# Mutating a nanobody against a YbaB/EbfC family protein

A phenylalanine projects from a helix in the middle of this site, between a methionine-rich helix and a hydrophobic C-terminal tail. It belongs to the target, a nucleoid-associated protein of the YbaB/EbfC family from Bacteroidota.

Target sequence: MGFFDQMKQLTDMKQKMDEVKKKLDVLEINAENDWVKVTVNGNRRIKNISILKADDTVVLEGKIQAATNEALDKAETLLQTEFASVTKGMFPNMPF

Starting nanobody: EVQLVESGGGLVQAGGSLRLSCVASGIGARMLMMAWYRQPPGNERDWVATIGGGKTKYADSVKGRFTVSRDNAKNTLYLQMNSLEPEDTATYYCWDYWNVIWGQGTLVTVSS

Co-folded model of the target and the binder:
């Protein structure tokens, strides 16, 4: 495989992965507790925080942290599943 | 931009062990699917092992001797190499499937 063929192959791979990353931008993953609902996308961006109940500020901060971390954990799991699914057969020597 | 930096290479006698590390850094660093490759002197780059999706996969030539693992909190990929043979002499590279990028490589020399 010549130098120009290798560069083209890497460029094609990066383009395909950029398309995967764009699909993940539009996914919405929610987590909620009795005080807060958080929505994130598949690329670790918070899309929305909705406060359902506002009272003690220290408790509210804890509820926000908890819902945010839960949403990010769900998003990471979904990302791993979606990455494996959309890249199956695209790269040699993948374990799935 | 993501960067991969390998370390842990060196000179080791046949039968010995060595542990390689690959640290991923930068915005977008994510240990989703990673691999080790190696390039023996004067040869093409060969696949060694892949980790991701909760699974691992090894080239036949290293099964039972090499173990790939990762520490997501440290963004670090490892390759434990045991029962090393002179044929394992190569520059070892880590590969990130998600970011489509190579590390700079670390040289492993196995002497008789």
């Amino acid at each position: 495989m010549g130098f120009f063929d290798q560069m083209k192959q890497l460029t094609d791979m990066k383009q395909k992965m950029d398309e995967v990353k764009k699909k993940l931008d539009v996914l919405e993953i929610n987590a909620e507790n009795d005080w807060v609902k958080v929505t994130v996308n598949g690329n670790r961006r918070i899309k929305n925080i909705s406060i359902l109940k506002a009272d003690d500020t220290v408790v509210l901060e804890g509820k926000i942290q908890a819902a945010t971390n839960e949403a990010l954990d769900k998003a990471e799991t979904l990302l791993q599943t979606e990455f494996a699914s959309v890249t199956k057969g695209m790269f040699p020597n993948m374990p799935f | 931009e993501v960067q991969l930096v390998e370390s842990g290479g060196g000179l080791v006698q046949a039968g010995g062990s060595l542990r390689l590390s690959c640290v991923a850094s930068g915005i977008g660093a994510r240990m989703l699917m990673m691999a080790w490759y190696r390039q023996p002197p004067g040869n093409e780059r060969d696949w060694v092992a892949t980790i991701g999706g909760g699974k691992t996969k090894y080239a036949d030539s290293v099964k039972g001797r090499f173990t790939v693992s990762r520490d997501n909190a440290k963004n670090t990929l490892y390759l434990q190499m045991n029962s090393l043979e002179p044929e394992d002499t190569a520059t070892y590279y880590c590969w990130d499937y998600w970011n489509v990028i190579w590390g700079q490589g670390t040289l492993v020399t196995v002497s008789s």

Every structure and effect described here comes from computational prediction, and none is measured. Nanobody residues are numbered sequentially, without an antibody numbering scheme. Each trial mutates the template, meaning the best design so far.

## Trial 1: A29P/W98Y/N99K

In CDR3, Trp98 lies against target Met17, Val20, Lys21, Leu24, Leu79 and Phe83, while Asn99 and CDR1's Ala29 only graze the target. The combination is predicted to be unfavorable, and the template stays. No reliable pose emerges. Shrinking the broadly packed indole is a plausible cause, though the other mutations may contribute.

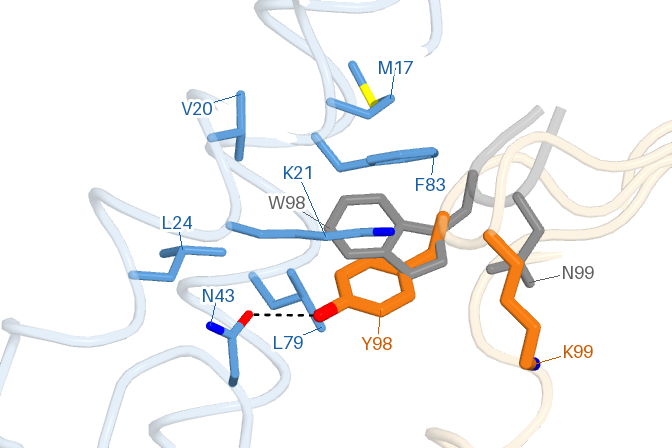
W98Y/N99K near target Met17, Lys21 and Phe83, with old side chains gray, new ones orange and target residues blue. Each close-up shows one of several predicted models, with close polar atoms joined by dashes; the description keeps to bonds found in a majority of the models.

## Trial 2: V100Q

Val100 in CDR3 rests on target Met13, Lys14 and Met17. The predicted effect of V100Q on binding is neutral, and it is not kept. Glutamine retains only Lys14, but the pose shifts and binder Leu32 and Met33 gain contacts, which may compensate.

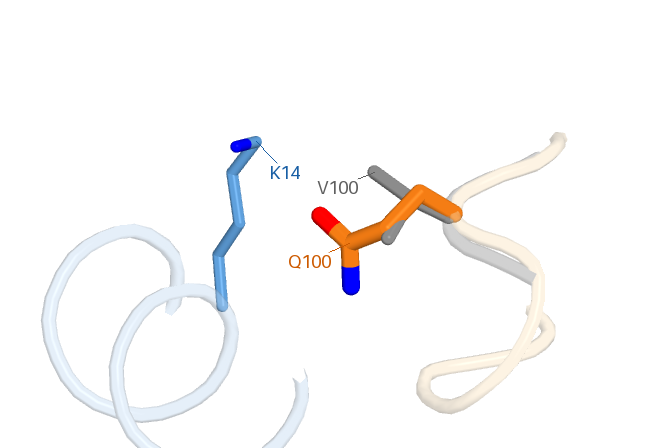
V100Q beside target Lys14, with the old binder laid onto the new pose.

## Trial 3: L32I

Leu32 in CDR1 touches target Leu79. With L32I, the binder is expected to bind better, and this becomes the template. Isoleucine keeps that contact, binder Trp102 gains target Leu10, and binder Arg30 leaves Leu79. A β-branched hydrophobe may fit this helix face better.

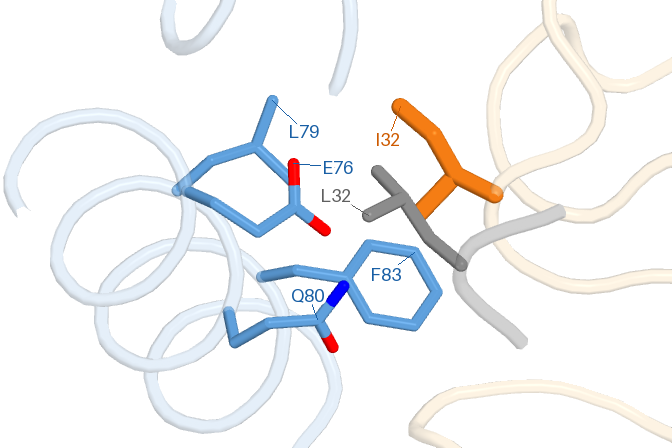
L32I beside target Glu76, Leu79, Gln80 and Phe83.

## Trial 4: R30F/I32L/G52K

In CDR1, Arg30 forms a salt bridge with target Glu76 beside the like-charged Arg44, and Ile32 touches target Leu79. CDR2's Gly52 skims target Pro95. The prediction is unfavorable, and the set is dropped. Phe30 meets Arg44 but cannot form the salt bridge, Leu32 keeps Leu79, and Lys52 finds no stable partner. Losing the polar link and undoing L32I may both matter.

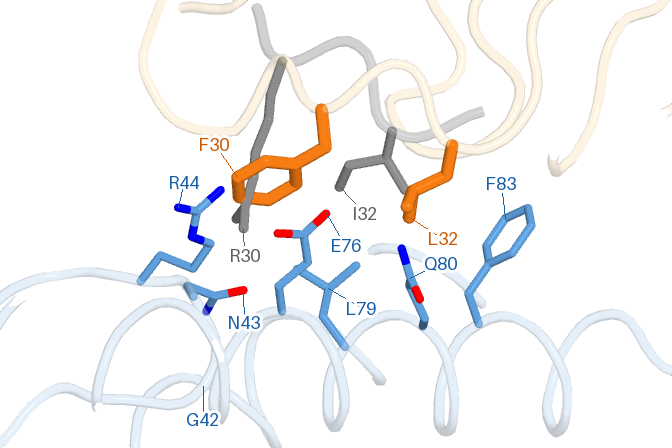
R30F/I32L near target Arg44, Glu76 and Leu79.

## Trial 5: R30H/G53Q/N99Q

Binder Arg30 pairs with target Glu76, Gly53 in CDR2 hardly reaches target Gln80, and Asn99 hydrogen-bonds to target Lys21. The modelled effect on binding is positive, and all three enter the template.

His30 hydrogen-bonds to Glu76 and lies against target Arg44 and Leu79. Gln53 bonds to the side chain and backbone of Gln80 and touches target Phe83 and Ala84, while Gln99 keeps the Lys21 bond. A mostly neutral histidine probably eases repulsion from Arg44, and glutamine spans a gap that glycine cannot, but neither contribution is isolated.

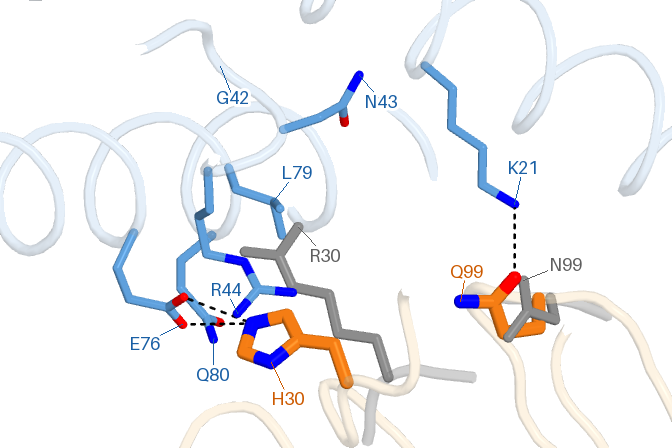
R30H/N99Q with target Lys21, Arg44 and Glu76.

## Trial 6: M33S/K55R/W95F

Met33 in CDR1 contacts target Phe83 and Phe96, Lys55 in CDR2 brushes that same Phe96, and Trp95 in CDR3 meets target Leu10. The binder ends up with weaker predicted binding, so the template stands. Arg55 bonds to the Phe96 backbone and Phe95 adds target Met13, but Ser33 retains only Phe83. Losing methionine's hydrophobic reach may outweigh the gains.

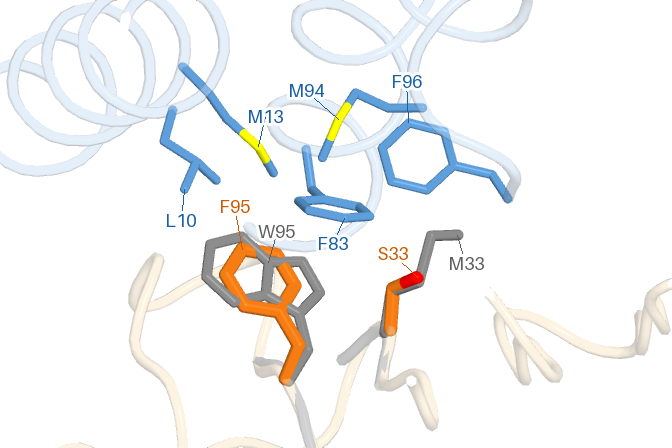
M33S/W95F with target Leu10, Met13, Phe83 and Phe96.

## Trial 7: H30F/W98F/V100F

Binder His30 bonds to target Glu76, while Trp98 and Val100 cover the target helix around Met17. These mutations are computed to be unfavorable and are set aside. Phe100 adds target Leu10, but Phe30 loses the hydrogen bond and Phe98 misses target Val20 and Leu24. The added packing apparently cannot replace what histidine and tryptophan supply.

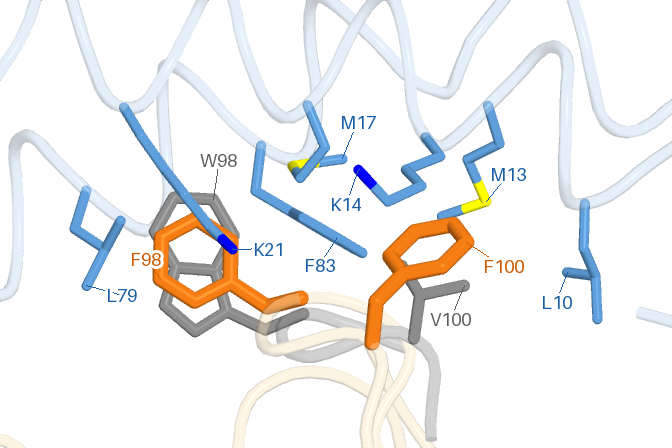
W98F/V100F against target Leu10, Met17, Lys21 and Phe83.

## Trial 8: M33W/T50F/K57W

Binder Met33 touches target Phe83 and Phe96. In CDR2, Lys57 rests on target Pro95, which Thr50 only skims. The predicted effect on binding is strongly negative, and nothing is kept. All three rings find contacts, but the pose moves, binder His30 loses its bond to target Glu76, and binder Ile32 and Gln53 leave Phe83. The combined bulk probably displaces the binder.

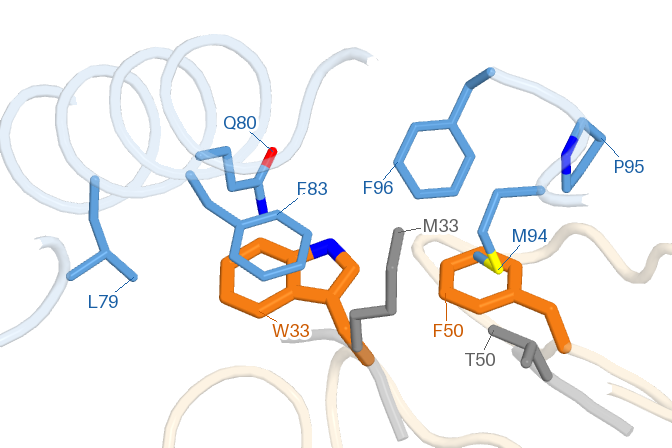
M33W/T50F near target Gln80, Phe83, Met94 and Phe96.

## Trial 9: I32V/T50H/W95F

Binder Ile32 sits on target Leu79 and Phe83, Thr50 grazes target Pro95, and Trp95 touches target Leu10. With these mutations the binder is predicted to bind better, and it becomes the template. Val32 keeps both partners, Phe95 adds target Met13, and His50 makes no lasting contact. Smaller hydrophobes may seat more comfortably, although W95F also appears in unfavorable trial 6 and cannot take the credit alone.

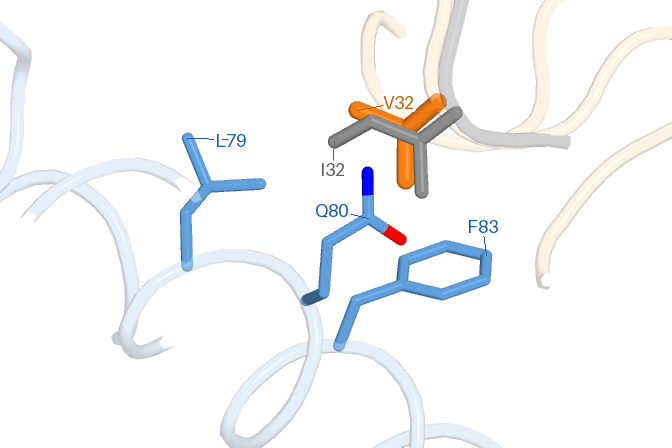
I32V against target Leu79, Gln80 and Phe83.

## Trial 10: M33L/Y97V/V100W

Tyr97 in CDR3 nestles among target Met13, Phe83, Phe91, Met94 and Phe96. Binder Met33 shares Phe83, and Val100 touches target Met13, Lys14 and Met17. The prediction is strongly unfavorable, leaving the template unchanged. In a shifted pose, Val97 reaches only Met17, and Trp100 lies toward target Met7 and Leu10. Vacating the aromatic cluster while adding bulk nearby may drive the shift.

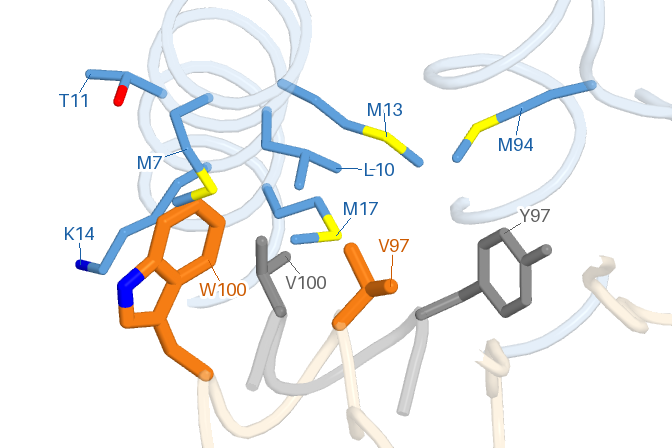
Y97V/V100W with target Met7, Leu10, Lys14 and Met17.

## Trial 11: K57R/F95W/Y97H

Binder Lys57 now has no stable partner, Phe95 touches target Leu10 and Met13, and Tyr97 occupies the target's aromatic cluster. The computed effect on binding is strongly negative, and the set is dropped. Arg57 stays unengaged, Trp95 loses Met13, and His97 trades target Phe96 for Thr87. A smaller, more polar ring may suit the cluster poorly, and reversing W95F may add to the cost.

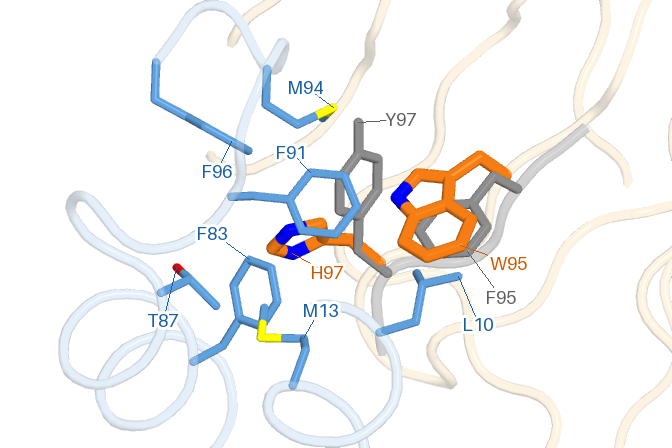
F95W/Y97H among target Leu10, Met13, Phe83 and Phe91.

## Trial 12: F95Y/Y97F/V100I

Binder Phe95, Tyr97 and Val100 all converge on target Met13. After these conservative mutations, the binder is expected to bind worse, and the template holds. Tyr95 loses Met13, Phe97 loses target Met94, and Ile100 keeps valine's partners. Packing here may be sensitive to which ring carries a hydroxyl.

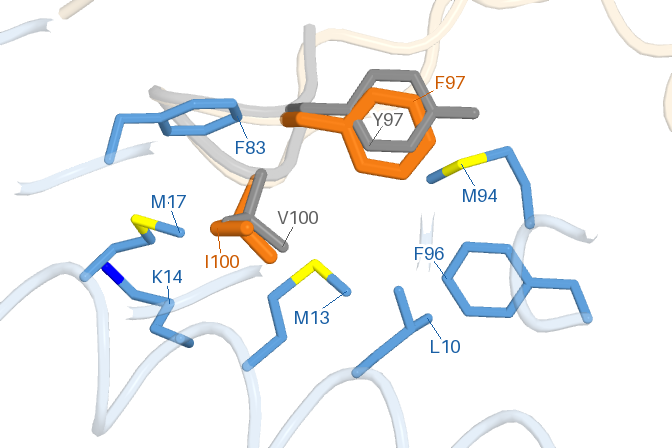
Y97F/V100I with target Met13, Met17, Phe83 and Met94.

## Trial 13: Y97D

Binder Tyr97 links target Met13 and Phe83 with the target's tail. Y97D is predicted to be strongly unfavorable and is discarded. No dependable pose remains, probably because a short, charged side chain both removes the ring's packing and is costly to bury among hydrophobic residues.

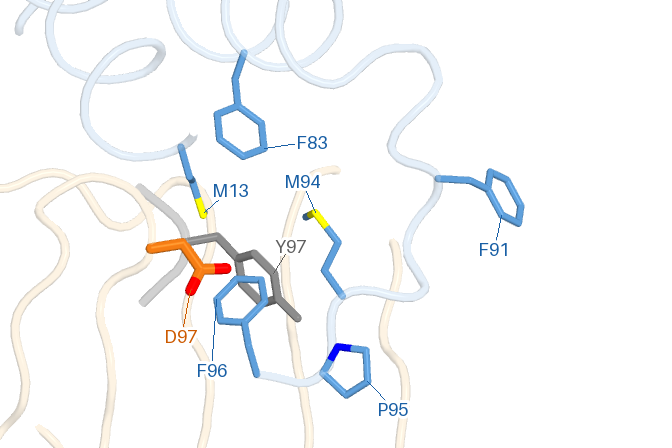
Y97D near target Met13, Phe83, Phe91, Met94 and Phe96.

## Trial 14: V32F

Binder Val32 lies against target Leu79 and Phe83. The modelled effect of V32F on binding is strongly negative, so valine stays. Phenylalanine keeps both contacts and adds target Gln80, but binder Gln53 loses its hydrogen bond to that residue. The ring likely crowds a space suited to a compact side chain.

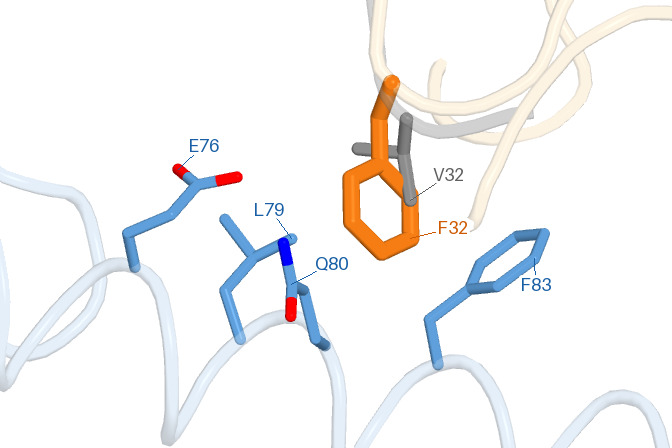
V32F beside target Leu79, Gln80 and Phe83.

## Trial 15: M33N/Y97Q/V100F

Binder Met33 and Tyr97 share target Phe83, and Val100 rests on the target's methionine-rich helix. The binder ends up with far weaker predicted binding, and none of these is kept. Asn33 bonds to target Gln80 and Phe100 packs more widely, but Gln97 loses target Met13, Phe91 and Met94, and binder Val32 loses both partners. Polar replacements probably cover this hydrophobic center poorly.

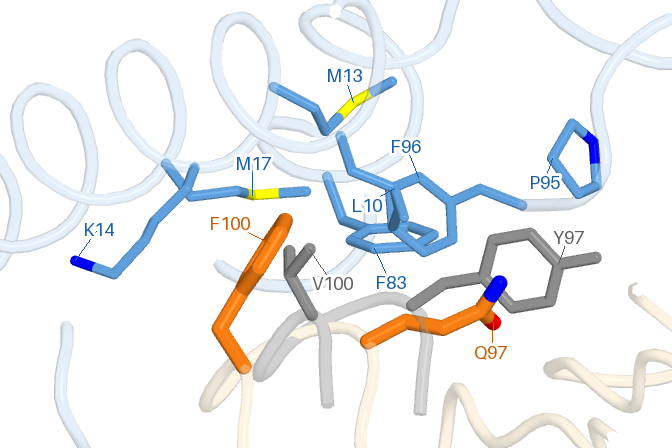
Y97Q/V100F among target Met13, Met17, Phe83 and Phe96.

## Trial 16: M33V/H50W/Y97L

Binder Met33 touches target Phe83, His50 lacks a regular partner, and Tyr97 fills the aromatic cluster. The set is computed to be unfavorable and is not adopted. Val33 adds target Phe96 and Trp50 reaches target Phe91 and Met94, while Leu97 keeps all of tyrosine's partners except Phe96. Leucine may be a partial substitute for the ring, though the other mutations cloud that reading.

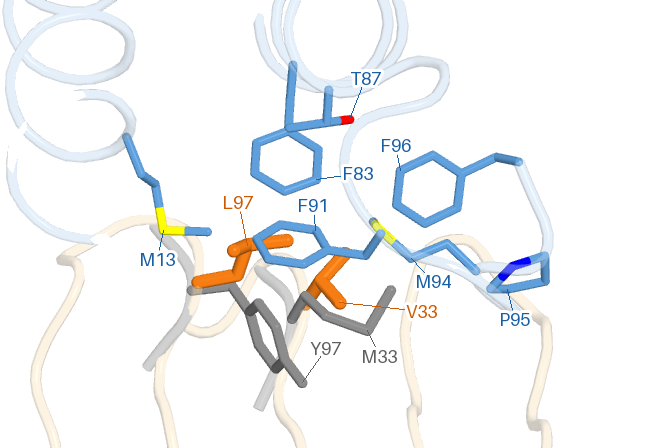
M33V/Y97L with target Phe83, Phe91, Met94 and Phe96.

## Trial 17: V32T/Q53S/V100G

Binder Val32 and Gln53 touch target Phe83, Gln53 also bonds to target Gln80, and Val100 covers target Met13, Lys14 and Met17. The predicted effect on binding is strongly negative, and the template stays. With no credible pose to inspect, one inference is that shorter or more polar side chains weaken the hold on both helices at once.

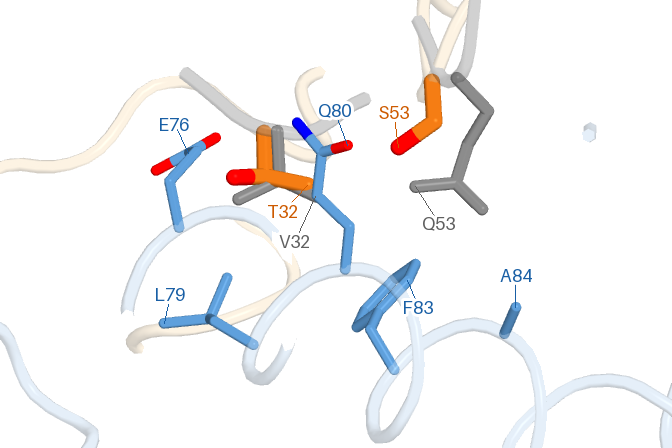
V32T/Q53S near target Leu79, Gln80 and Phe83.

## Trial 18: H30Y

Binder His30 hydrogen-bonds to target Arg44 and Glu76. With H30Y, the binder is expected to bind about as well as before, and histidine stays. Tyrosine keeps the Glu76 bond and lies against Arg44 and target Leu79, suggesting that either polar ring can serve.

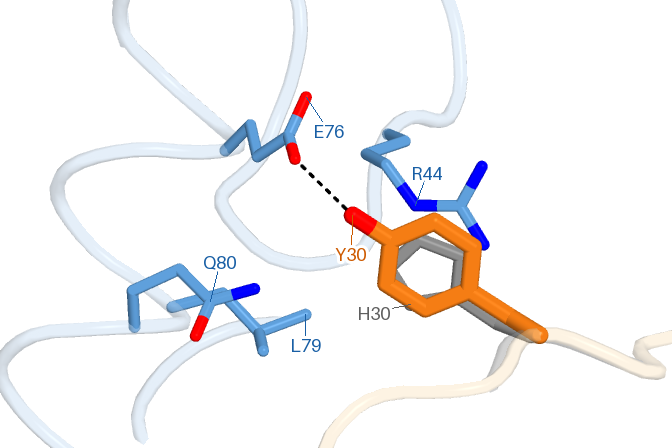
H30Y beside target Arg44, Glu76 and Leu79.

## Trial 19: H30R/H50Y/V100L

Binder His30 bridges target Arg44 and Glu76, His50 is unengaged, and Val100 rests on target Met13, Lys14 and Met17. The prediction is strongly unfavorable, and the mutations are dropped. No reliable pose is available to explain this. Renewed repulsion from Arg44 could contribute, but earlier templates accommodate Arg30, so it is unlikely to be the whole cause.

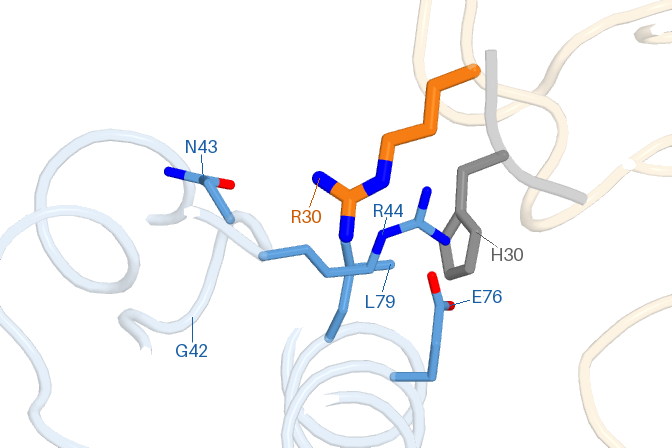
H30R near target Arg44, Glu76 and Leu79.

## The resulting design: R30H/L32V/T50H/G53Q/W95F/N99Q

The best design overall is the template from trial 9. Its predicted binding is far better than that of the starting nanobody, with moderate confidence in the modelled interface.

Final sequence: EVQLVESGGGLVQAGGSLRLSCVASGIGAHMVMMAWYRQPPGNERDWVAHIGQGKTKYADSVKGRFTVSRDNAKNTLYLQMNSLEPEDTATYYCFDYWQVIWGQGTLVTVSS

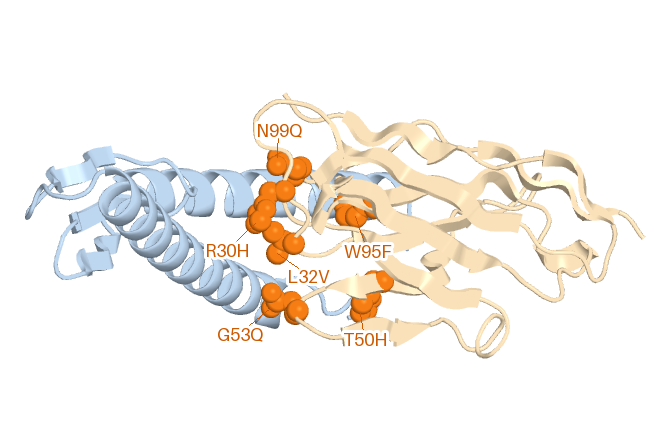
The final complex, with the target pale blue, the binder pale orange and side chains that differ from the start as orange spheres.

The predictions favor a hydrophobic core around target Phe83. Binder Tyr97 joins it to the target's tail, and Trp98 spans both helices. Every design replacing either fares worse, although only Y97D tests one alone. Binder Phe95 and Val100 cover the helix around target Met13, with glutamine tolerated at position 100. In CDR1, the favored choices are a compact, β-branched hydrophobe at 32 and methionine at 33.

At the rim, the predictions favor hydrogen-bonding side chains: histidine or tyrosine at binder position 30 for target Glu76, and glutamines at 53 and 99 for target Gln80 and Lys21, though the glutamines are only introduced as part of a group. They argue against charged or small side chains at 97 and an aromatic ring at 32, and against loading 33, 50 and 57 with large rings together. Added contacts tend not to help when they displace existing ones.